The starting design was an antibody Fv that sat against a largely helical face of general odorant-binding protein 99a-like from Photinus pyralis. Nothing was measured experimentally: all structures and binding effects were computational predictions.

Target sequence: MKNFILLSVVFCTSSAFRFIVNPLYAKSWDAMLDVHREECILESGVNRIEATTSVLTMNLPEDPQFKCFAKCVFQKWGFYDPITNSIDVDKITNSVMGVQKSVVEECFQQYINEVNQCEKVFSVVTCAISKLQSSLI

Starting design: VH: EVQLQQSGTVLARPGASVKMSCKASGYTDDIYEMHWVKQRPGQGLEWIGTIFMDKGIISYNQKFKGKAKLTAVTSASTAYMEVSSLTNEDSAVYYCTRDSFRDFPGMQYWGQGTSVTVSS VL: DVLMTQTPLSLPVSLGDQASISCRSSQSVRLGGLFYLLEWYLQKPGQSPKLLIYKASNRYSGVPDRFSGSGSGTDFTLKISRVEAEDLGVYYCFQGLEPSTFGGGTKLEIK

Backbone model:
Amino acid sequence: MKNFILLSVVFCTSSAFRFIVNPLYAKSWDAMLDVHREECILESGVNRIEATTSVLTMNLPEDPQFKCFAKCVFQKWGFYDPITNSIDVDKITNSVMGVQKSVVEECFQQYINEVNQCEKVFSVVTCAISKLQSSLI
Amino acid sequence: EVQLQQSGTVLARPGASVKMSCKASGYTDDIYEMHWVKQRPGQGLEWIGTIFMDKGIISYNQKFKGKAKLTAVTSASTAYMEVSSLTNEDSAVYYCTRDSFRDFPGMQYWGQGTSVTVSS
Amino acid sequence: DVLMTQTPLSLPVSLGDQASISCRSSQSVRLGGLFYLLEWYLQKPGQSPKLLIYKASNRYSGVPDRFSGSGSGTDFTLKISRVEAEDLGVYYCFQGLEPSTFGGGTKLEIK
């Protein structure tokens, strides 16, 4: 019993955030990535398979390169300003299908003190998607 | 290339049910969606619903909720539609059509259609 | 639900004419801040529908350049610069939001 529990914990904590959302939302979010995907792959060094499949499948990896990929696209979209360490909530809610202003504000405030900007953006993203997730999982 | 092969013509009586199939061959991706479309003789196209094969999520046209039931066997690359409590209004050609995985390129692949005739 | 209204219902033409088909939606069919999820299909007699245009203005592979799609907001147009015999059939617009809907169709036929 003890060995199976340890093995299960290792496999569960080493993979990715898995979400179930409206598939139209996931497809629209992936289409948004396409505008800056190549530029942000080069900037972050993220694995190309992760950058091309993660949002469509809603399996978001937790490696540092993917987190910095997320920050890069948020910056290119004008959602995140690394100089002021701030987000444009109105631009996010007007551009990103399915996302509510209160959720974005709440998630950003939760990670306001995170000093690693890649970690901050990724944590805000996963927080917001978690609050949107269907209860059917 | 993706090809969609639909099951054959159905002659049915009122009150019965029919279950038809749509088998995809060629390039198979685990992340895709299958639409079902109705066309009565001499009439236009009518969207019935969509099954999202990755997670099994289904979206129905409200008109067809309870009338049509979409299912799939992903390992066999096959989608199914069951139409229940048949009436003359259900006499139609039913198409399956597959939307491509990425870039919203539209419904590129269409089955040949399954003709259903409900006779009194 | 988004209502898709096509006009005209029937469009008689001579071969070589320019043809124009209108599709109007009851509300925006823009996908987020990206593009219009608006498509055009042609169904020839006895055949399955075929994709012509996606994202309002992009021609699908193999579609002749005499076909063009345009529009924004709720008003969309399919134009055929020089109608050929192979273009005859019924044209449908389609919006791919949830729930998806087809327009009522426009029959392109010889005058």
């Amino acid at each position: 019993m003890k060995n199976f529990i340890l093995l299960s914990v290792v496999f569960c904590t080493s993979s990715a955030f898995r979400f179930i959302v409206n598939p139209l939302y996931a497809k629209s979010w992936d289409a948004m990535l396409d505008v800056h995907r190549e530029e942000c792959i080069l900037e972050s060094g993220v694995n190309r398979i992760e950058a091309t499949t993660s949002v469509l499948t809603m399996n978001l990896p937790e490696d540092p390169q993917f987190k910095c990929f997320a920050k890069c696209v948020f910056q290119k979209w004008g959602f995140y300003d690394p100089i002021t360490n701030s987000i444009d909530v109105d631009k996010i809610t007007n551009s990103v299908m399915g996302v509510q202003k209160s959720v974005v504000e709440e998630c950003f405030q939760q990670y306001i003190n995170e000093v690693n900007q890649c970690e901050k953006v990724f944590s805000v993203v996963t927080c917001a998607i978690s609050k949107l997730q269907s209860s059917l999982i | 290339e993706v090809q969609l092969q639909q099951s054959g013509t159905v002659l049915a009586r009122p009150g019965a049910s029919v279950k038809m199939s749509c088998k995809a061959s060629g390039y198979t991706d685990d992340i895709y969606e299958m639409h079902w479309v109705k066309q009565r003789p001499g009439q236009g196209l009518e969207w019935i619903g969509t099954i999202f094969m990755d997670k099994g999520i289904i979206s129905y046209n409200q008109k067809f909720k309870g009338k049509a039931k979409l299912t799939a066997v992903t390992s066999a690359s096959t989608a199914y539609m069951e139409v229940s409590s048949l009436t003359n209004e259900d006499s139609a050609v039913y198409y399956c059509t597959r939307d491509s995985f990425r870039d919203f390129p539209g419904m590129q692949y269409w089955g040949q259609g399954t003709s259903v005739t409900v006779s009194s | 639900d988004v209502l898709m209204t096509q006009t005209p219902l029937s469009l008689p033409v001579s071969l070589g004419d320019q043809a124009s088909i209108s599709c109007r939606s009851s509300q925006s069919v823009r996908l987020g801040g990206l593009f219009y999820l608006l498509e055009w299909y042609l169904q020839k007699p006895g055949q399955s529908p075929k994709l012509l245009i996606y994202k309002a203005s992009n021609r699908y592979s193999g579609v002749p350049d005499r076909f063009s799609g345009s529009g924004s907001g709720t008003d969309f147009t399919l134009k055929i610069s020089r109608v050929e015999a192979e273009d005859l059939g019924v044209y449908y617009c389609f919006q791919g939001l949830e729930p998806s809907t087809f327009g009522g169709g426009t029959k392109l036929e010889i005058k």

Binder residues are prefixed HC (heavy chain) or LC (light chain) and numbered sequentially along each chain; unprefixed residues belong to the target. HC E33 formed a salt bridge with K27, while CDR-H2 covered I20 and P23 and CDR-H3 reached from the K27–A31 stretch to L56. CDR-L1 lay against L24, S28, A31, M32 and M97, and LC E98 hydrogen-bonded to N22. Each mutant was built on, and compared with, the best design so far, termed the incumbent.

LC L37H replaced a CDR-L1 leucine that grazed L24. With this mutation, predicted affinity fell, and the starting design was retained. No reliable pose emerged, so contacts could not explain the loss, although a polar imidazole may have been a poor neighbour for the target leucine.

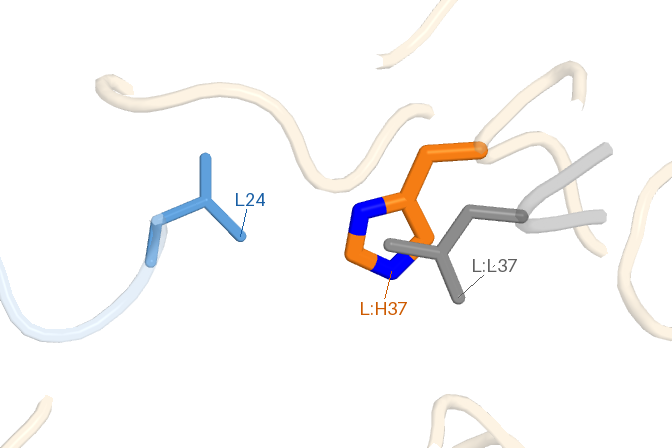
LC L37H beside target L24, with the old side chain gray, the new one orange and target residues blue. Each close-up shows one of several predicted models, with close polar atoms joined by dashes; the discussion ignores those that don't recur across predictions.

HC K55N altered a CDR-H2 lysine at the fringe of F19, I20 and T57. It seemed neutral for modelled binding and was set aside. The asparagine found no lasting partner, while HC I31 gained contact with L56; the lysine had probably contributed little in this pose.

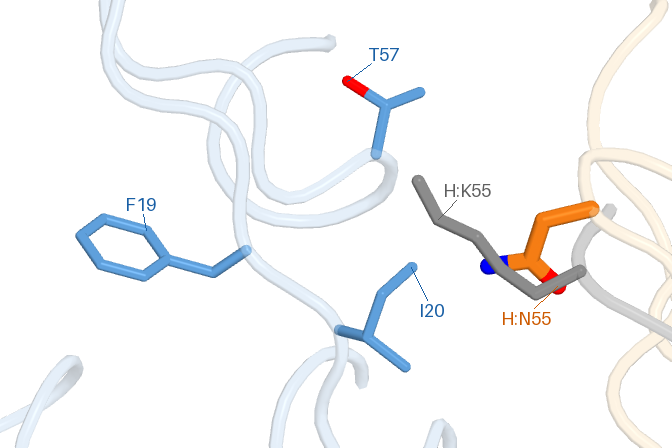
HC K55N with target F19, I20 and T57.

LC L31D put a carboxylate in place of a CDR-L1 leucine that rested against L24, S28 and M97. Predicted binding resembled that of the incumbent, which stayed. The aspartate hydrogen-bonded to S28, and the HC D103 backbone to K27, so polar contacts may have offset the lost packing.

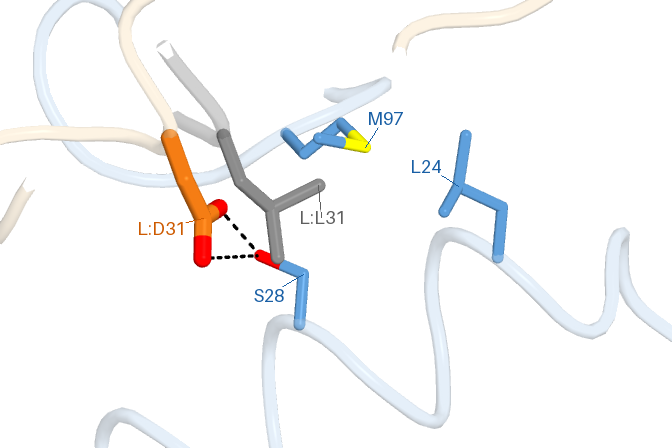
LC L31D with target L24, S28 and M97.

HC S100T added a methyl group to a CDR-H3 serine that only brushed K27. Computed binding was preserved, and the mutation was not adopted. Threonine remained equally peripheral, apparently offering the target no useful extra surface.

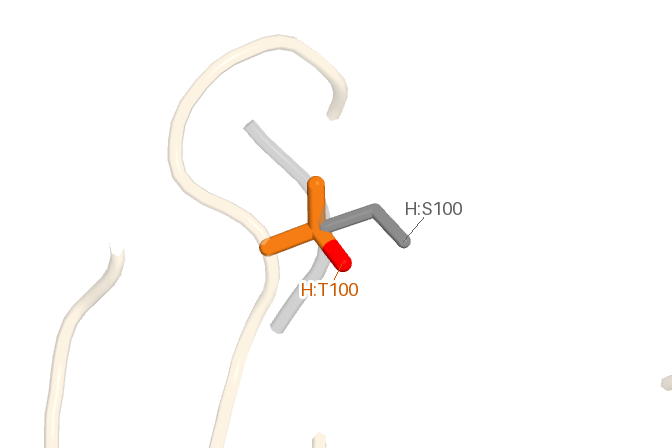
HC S100T, with no target residue near enough to be drawn.

HC D99E lengthened a CDR-H3 aspartate that scarcely reached K27. The mutation was expected to improve binding, and this mutant became the incumbent. Glutamate formed a salt bridge with K27, presumably because its extra methylene brought the same negative charge within range of the lysine.

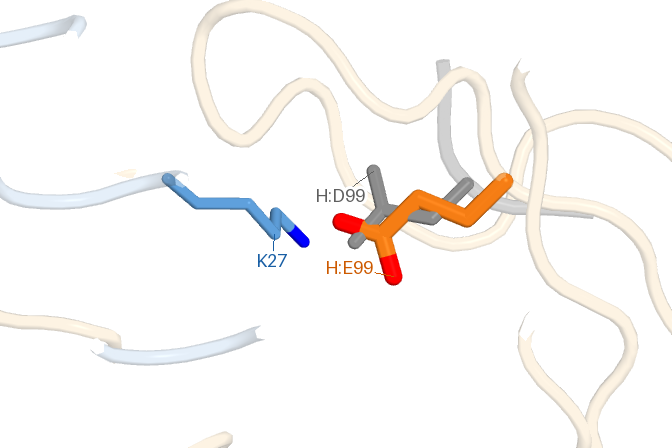
HC D99E with target K27.

HC R102I removed a CDR-H3 arginine that paired with D30, hydrogen-bonded to the T52 backbone and leaned on L56, albeit near the positive R37. Predicted affinity dropped, and arginine was kept. Isoleucine made only glancing contact with L56. Losing the polar interactions probably outweighed any relief from charge repulsion.

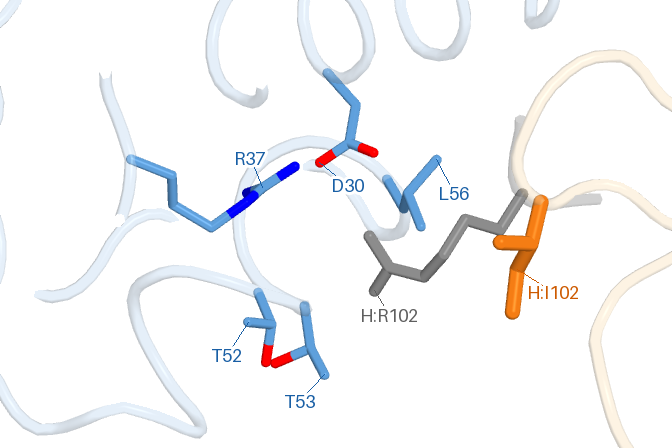
HC R102I with target D30, R37, T52, T53 and L56.

LC L31K returned to the leucine lying on L24, S28 and M97. It appeared to hurt modelled binding severely and was discarded. No dependable pose was obtained. Because aspartate had been tolerated, lost hydrophobicity alone was an unlikely cause; lysine's length or positive charge was more plausible.

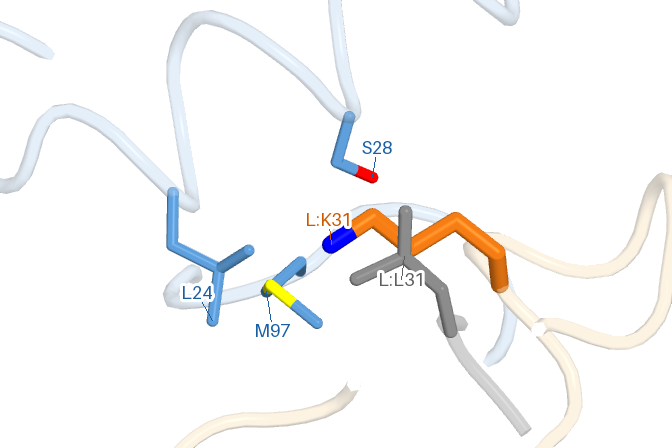
LC L31K with target L24, S28 and M97.

HC F104I + LC L37F changed both a CDR-H3 phenylalanine spanning L24, K27, S28 and A31 and the leucine bordering L24. Predicted binding was similar to the incumbent's, and neither mutation was kept. The isoleucine held no stable contact, and the new phenylalanine merely skimmed K27. Other contacts shifted, with LC L31 meeting K27 and LC E98 meeting L24, which may have compensated.

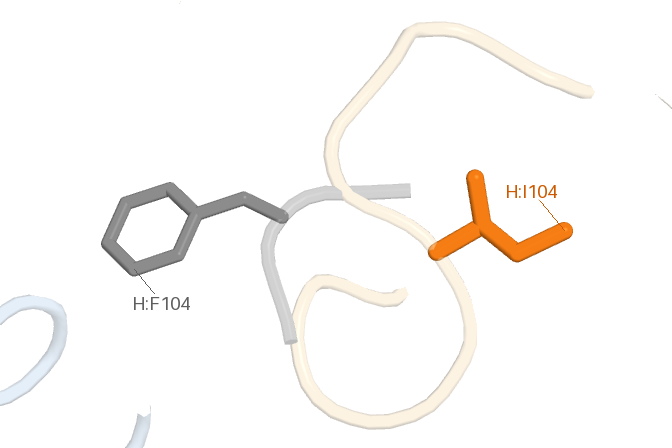
HC F104I, with the old binder overlaid on the new pose and no target residue near enough to be drawn.

HC I31M exchanged a CDR-H1 isoleucine at the edge of T57. Computed binding was maintained, and the incumbent stood. Methionine settled against L56 and T57, but the contacts did not explain why this added packing brought no benefit.

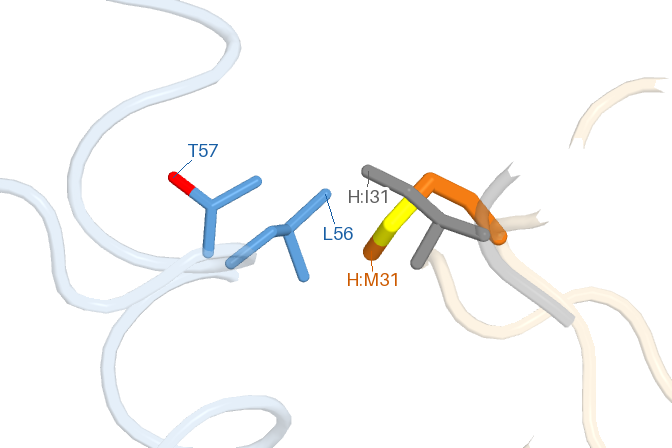
HC I31M with target L56 and T57.

HC F101M replaced a CDR-H3 ring that contacted P23, K27 and L56 in the incumbent. It was expected to improve binding greatly and was carried forward alongside HC D99E. Methionine lay against K27 and L56, so no new partner accounted for the gain. A flexible nonpolar chain may simply have fitted between these residues better than a rigid ring.

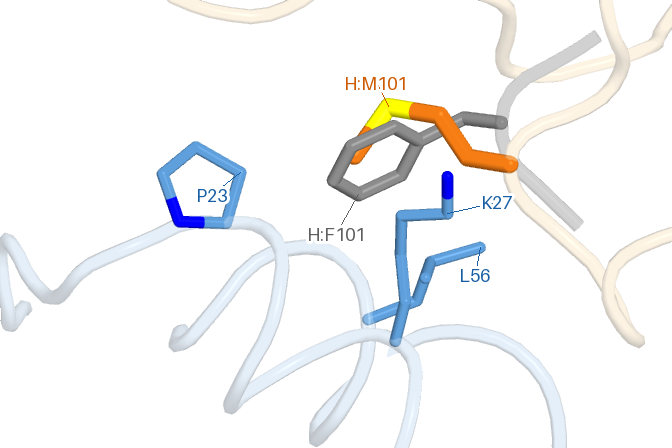
HC F101M with target P23, K27 and L56.

HC D54L + LC G32M altered a CDR-H2 aspartate and a CDR-L1 glycine, in marginal contact with T57 and M97, respectively. Predicted affinity rose, and both mutations entered the incumbent. Leucine packed against T57 and methionine against S95 and M97, while HC K55 gained a hydrogen bond to N59 and HC R102 lost its salt bridge to D30. Added nonpolar contact probably helped, although neither mutation could be credited alone.

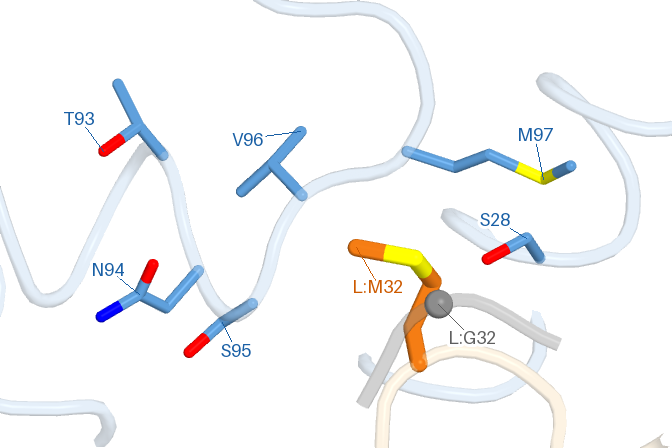
LC G32M with target S28 and T93 through M97.

HC M101S shortened the methionine that now touched P23, K27 and L56. It seemed to hurt modelled binding, so methionine stayed. Serine still met K27 and L56 but lost P23, and HC I31 lost its packing against T53 and T57. A small polar residue probably left this site underfilled.

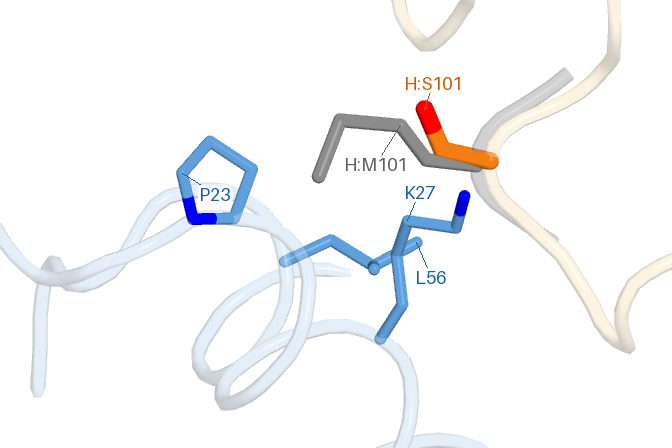
HC M101S with target P23, K27 and L56.

HC E33L + HC I57V replaced the CDR-H1 glutamate paired with K27 and trimmed a CDR-H2 isoleucine covering I20 and P23. Predicted binding trailed that of the incumbent, and the pair was rejected. Valine kept both contacts, whereas leucine traded the salt bridge for packing against P23. HC E99 regained a bridge to K27 that had lapsed in the incumbent. Loss of the HC E33 charge was the likelier cause, though it was not tested alone.

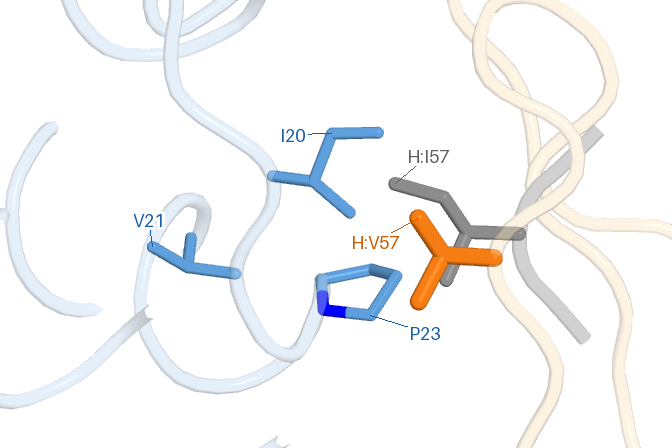
HC I57V with target I20, V21 and P23.

LC L97I swapped a CDR-L3 leucine lightly touching L24 for its isomer. Computed binding was preserved, and the incumbent was unchanged. Isoleucine made no persistent contact, suggesting that this position lay outside the working interface.

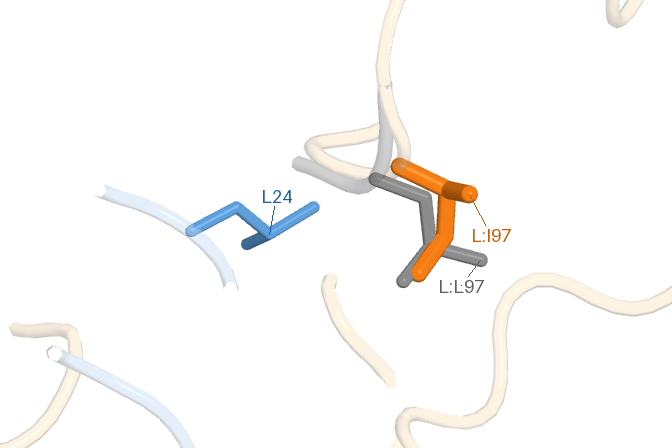
LC L97I with target L24.

HC E33L + LC M32G removed the glutamate bridging to K27 and reverted the methionine lying on S95 and M97. The pair was expected to weaken binding and was dropped. Leucine again met P23 and HC E99 again paired with K27, while glycine only grazed S95. Both mutants containing HC E33L had thus fared worse, which implicated that mutation, although lost methionine packing may also have contributed.

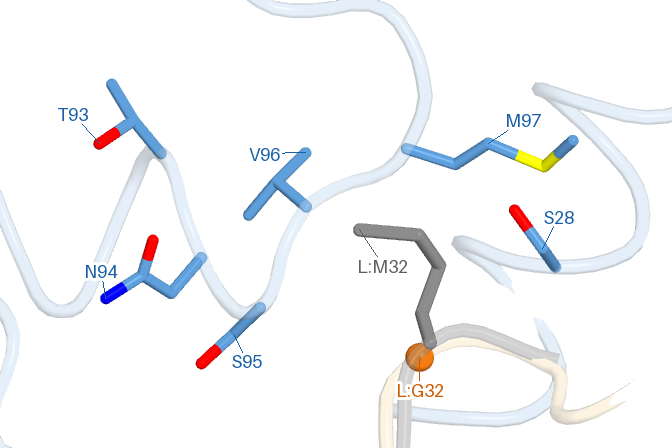
LC M32G with target S28 and T93 through M97.

LC L31I shifted the branch point of a leucine now contacting S28 and M97. Predicted affinity held steady, and leucine was retained. Isoleucine touched L24 and M97, apparently an even exchange at a position that had also accommodated aspartate.

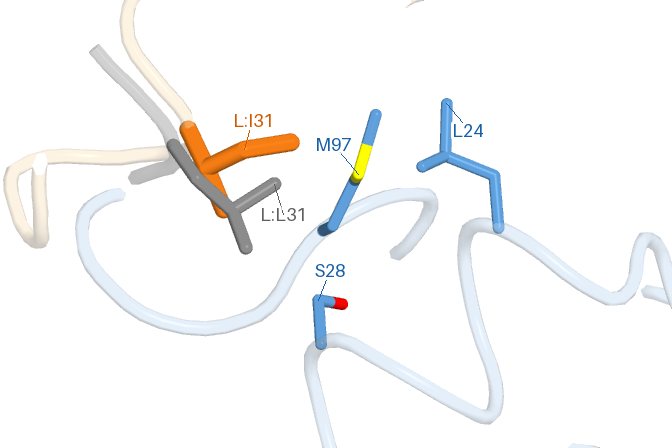
LC L31I with target L24, S28 and M97.

LC L37F, this time alone, enlarged the leucine at the margin of L24. It seemed neutral for modelled binding and was not taken forward. The ring packed against L24; its tolerance, in contrast to histidine, suggested that nonpolar character mattered more here than size.

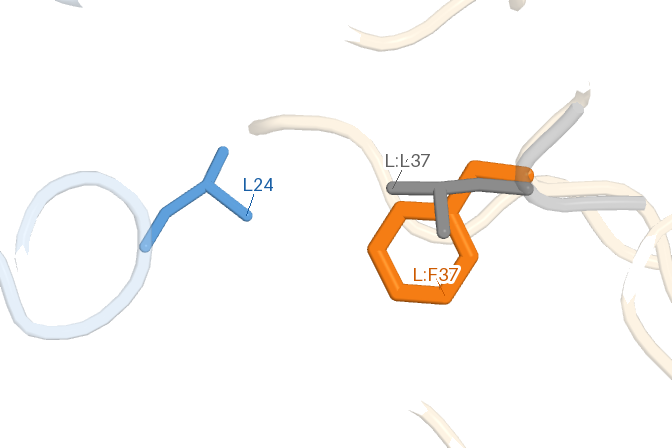
LC L37F with target L24.

The best design overall was HC D54L + HC D99E + HC F101M + LC G32M. It had a confidently modelled interface and was predicted to bind far better than the starting design.

Final design: VH: EVQLQQSGTVLARPGASVKMSCKASGYTDDIYEMHWVKQRPGQGLEWIGTIFMLKGIISYNQKFKGKAKLTAVTSASTAYMEVSSLTNEDSAVYYCTRESMRDFPGMQYWGQGTSVTVSS VL: DVLMTQTPLSLPVSLGDQASISCRSSQSVRLMGLFYLLEWYLQKPGQSPKLLIYKASNRYSGVPDRFSGSGSGTDFTLKISRVEAEDLGVYYCFQGLEPSTFGGGTKLEIK

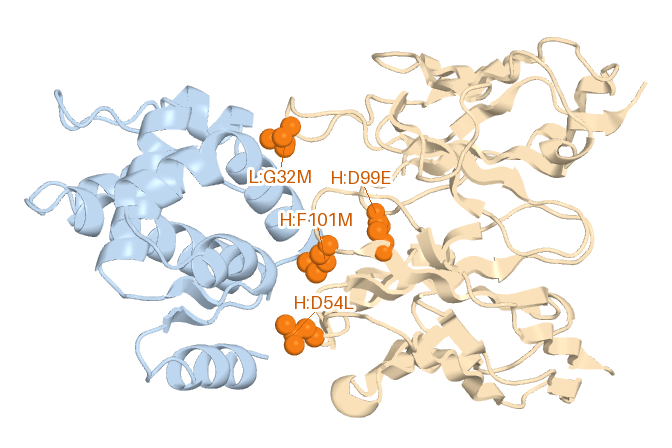
The final complex, with the target pale blue, the binder pale orange and side chains that differ from the start as orange spheres.

Taken together, the predictions favored a binder that met target K27 with acidic side chains and covered the surrounding surface with nonpolar ones. Glutamate at HC 33 supplied the salt bridge in the final pose, and glutamate was preferred to aspartate at HC 99, although its own bridge came and went. The largest single gain came from methionine at HC 101, against P23, K27 and L56, where it outperformed both phenylalanine and serine. Arginine at HC 102 reached the T52 backbone and L56, while leucine at HC 54 and methionine at LC 32 were favored as a pair, extending the packing over T57, S95 and M97.

HC F52, HC I57 and HC F104 covered much of the stretch from I20 to A31, although none was shown to be indispensable, and extra packing at HC 31 or LC 37 brought no predicted gain. The predictions disfavored lysine at LC 31 most strongly, and also histidine at LC 37, serine at HC 101, isoleucine at HC 102 and both combinations that removed the charge at HC 33.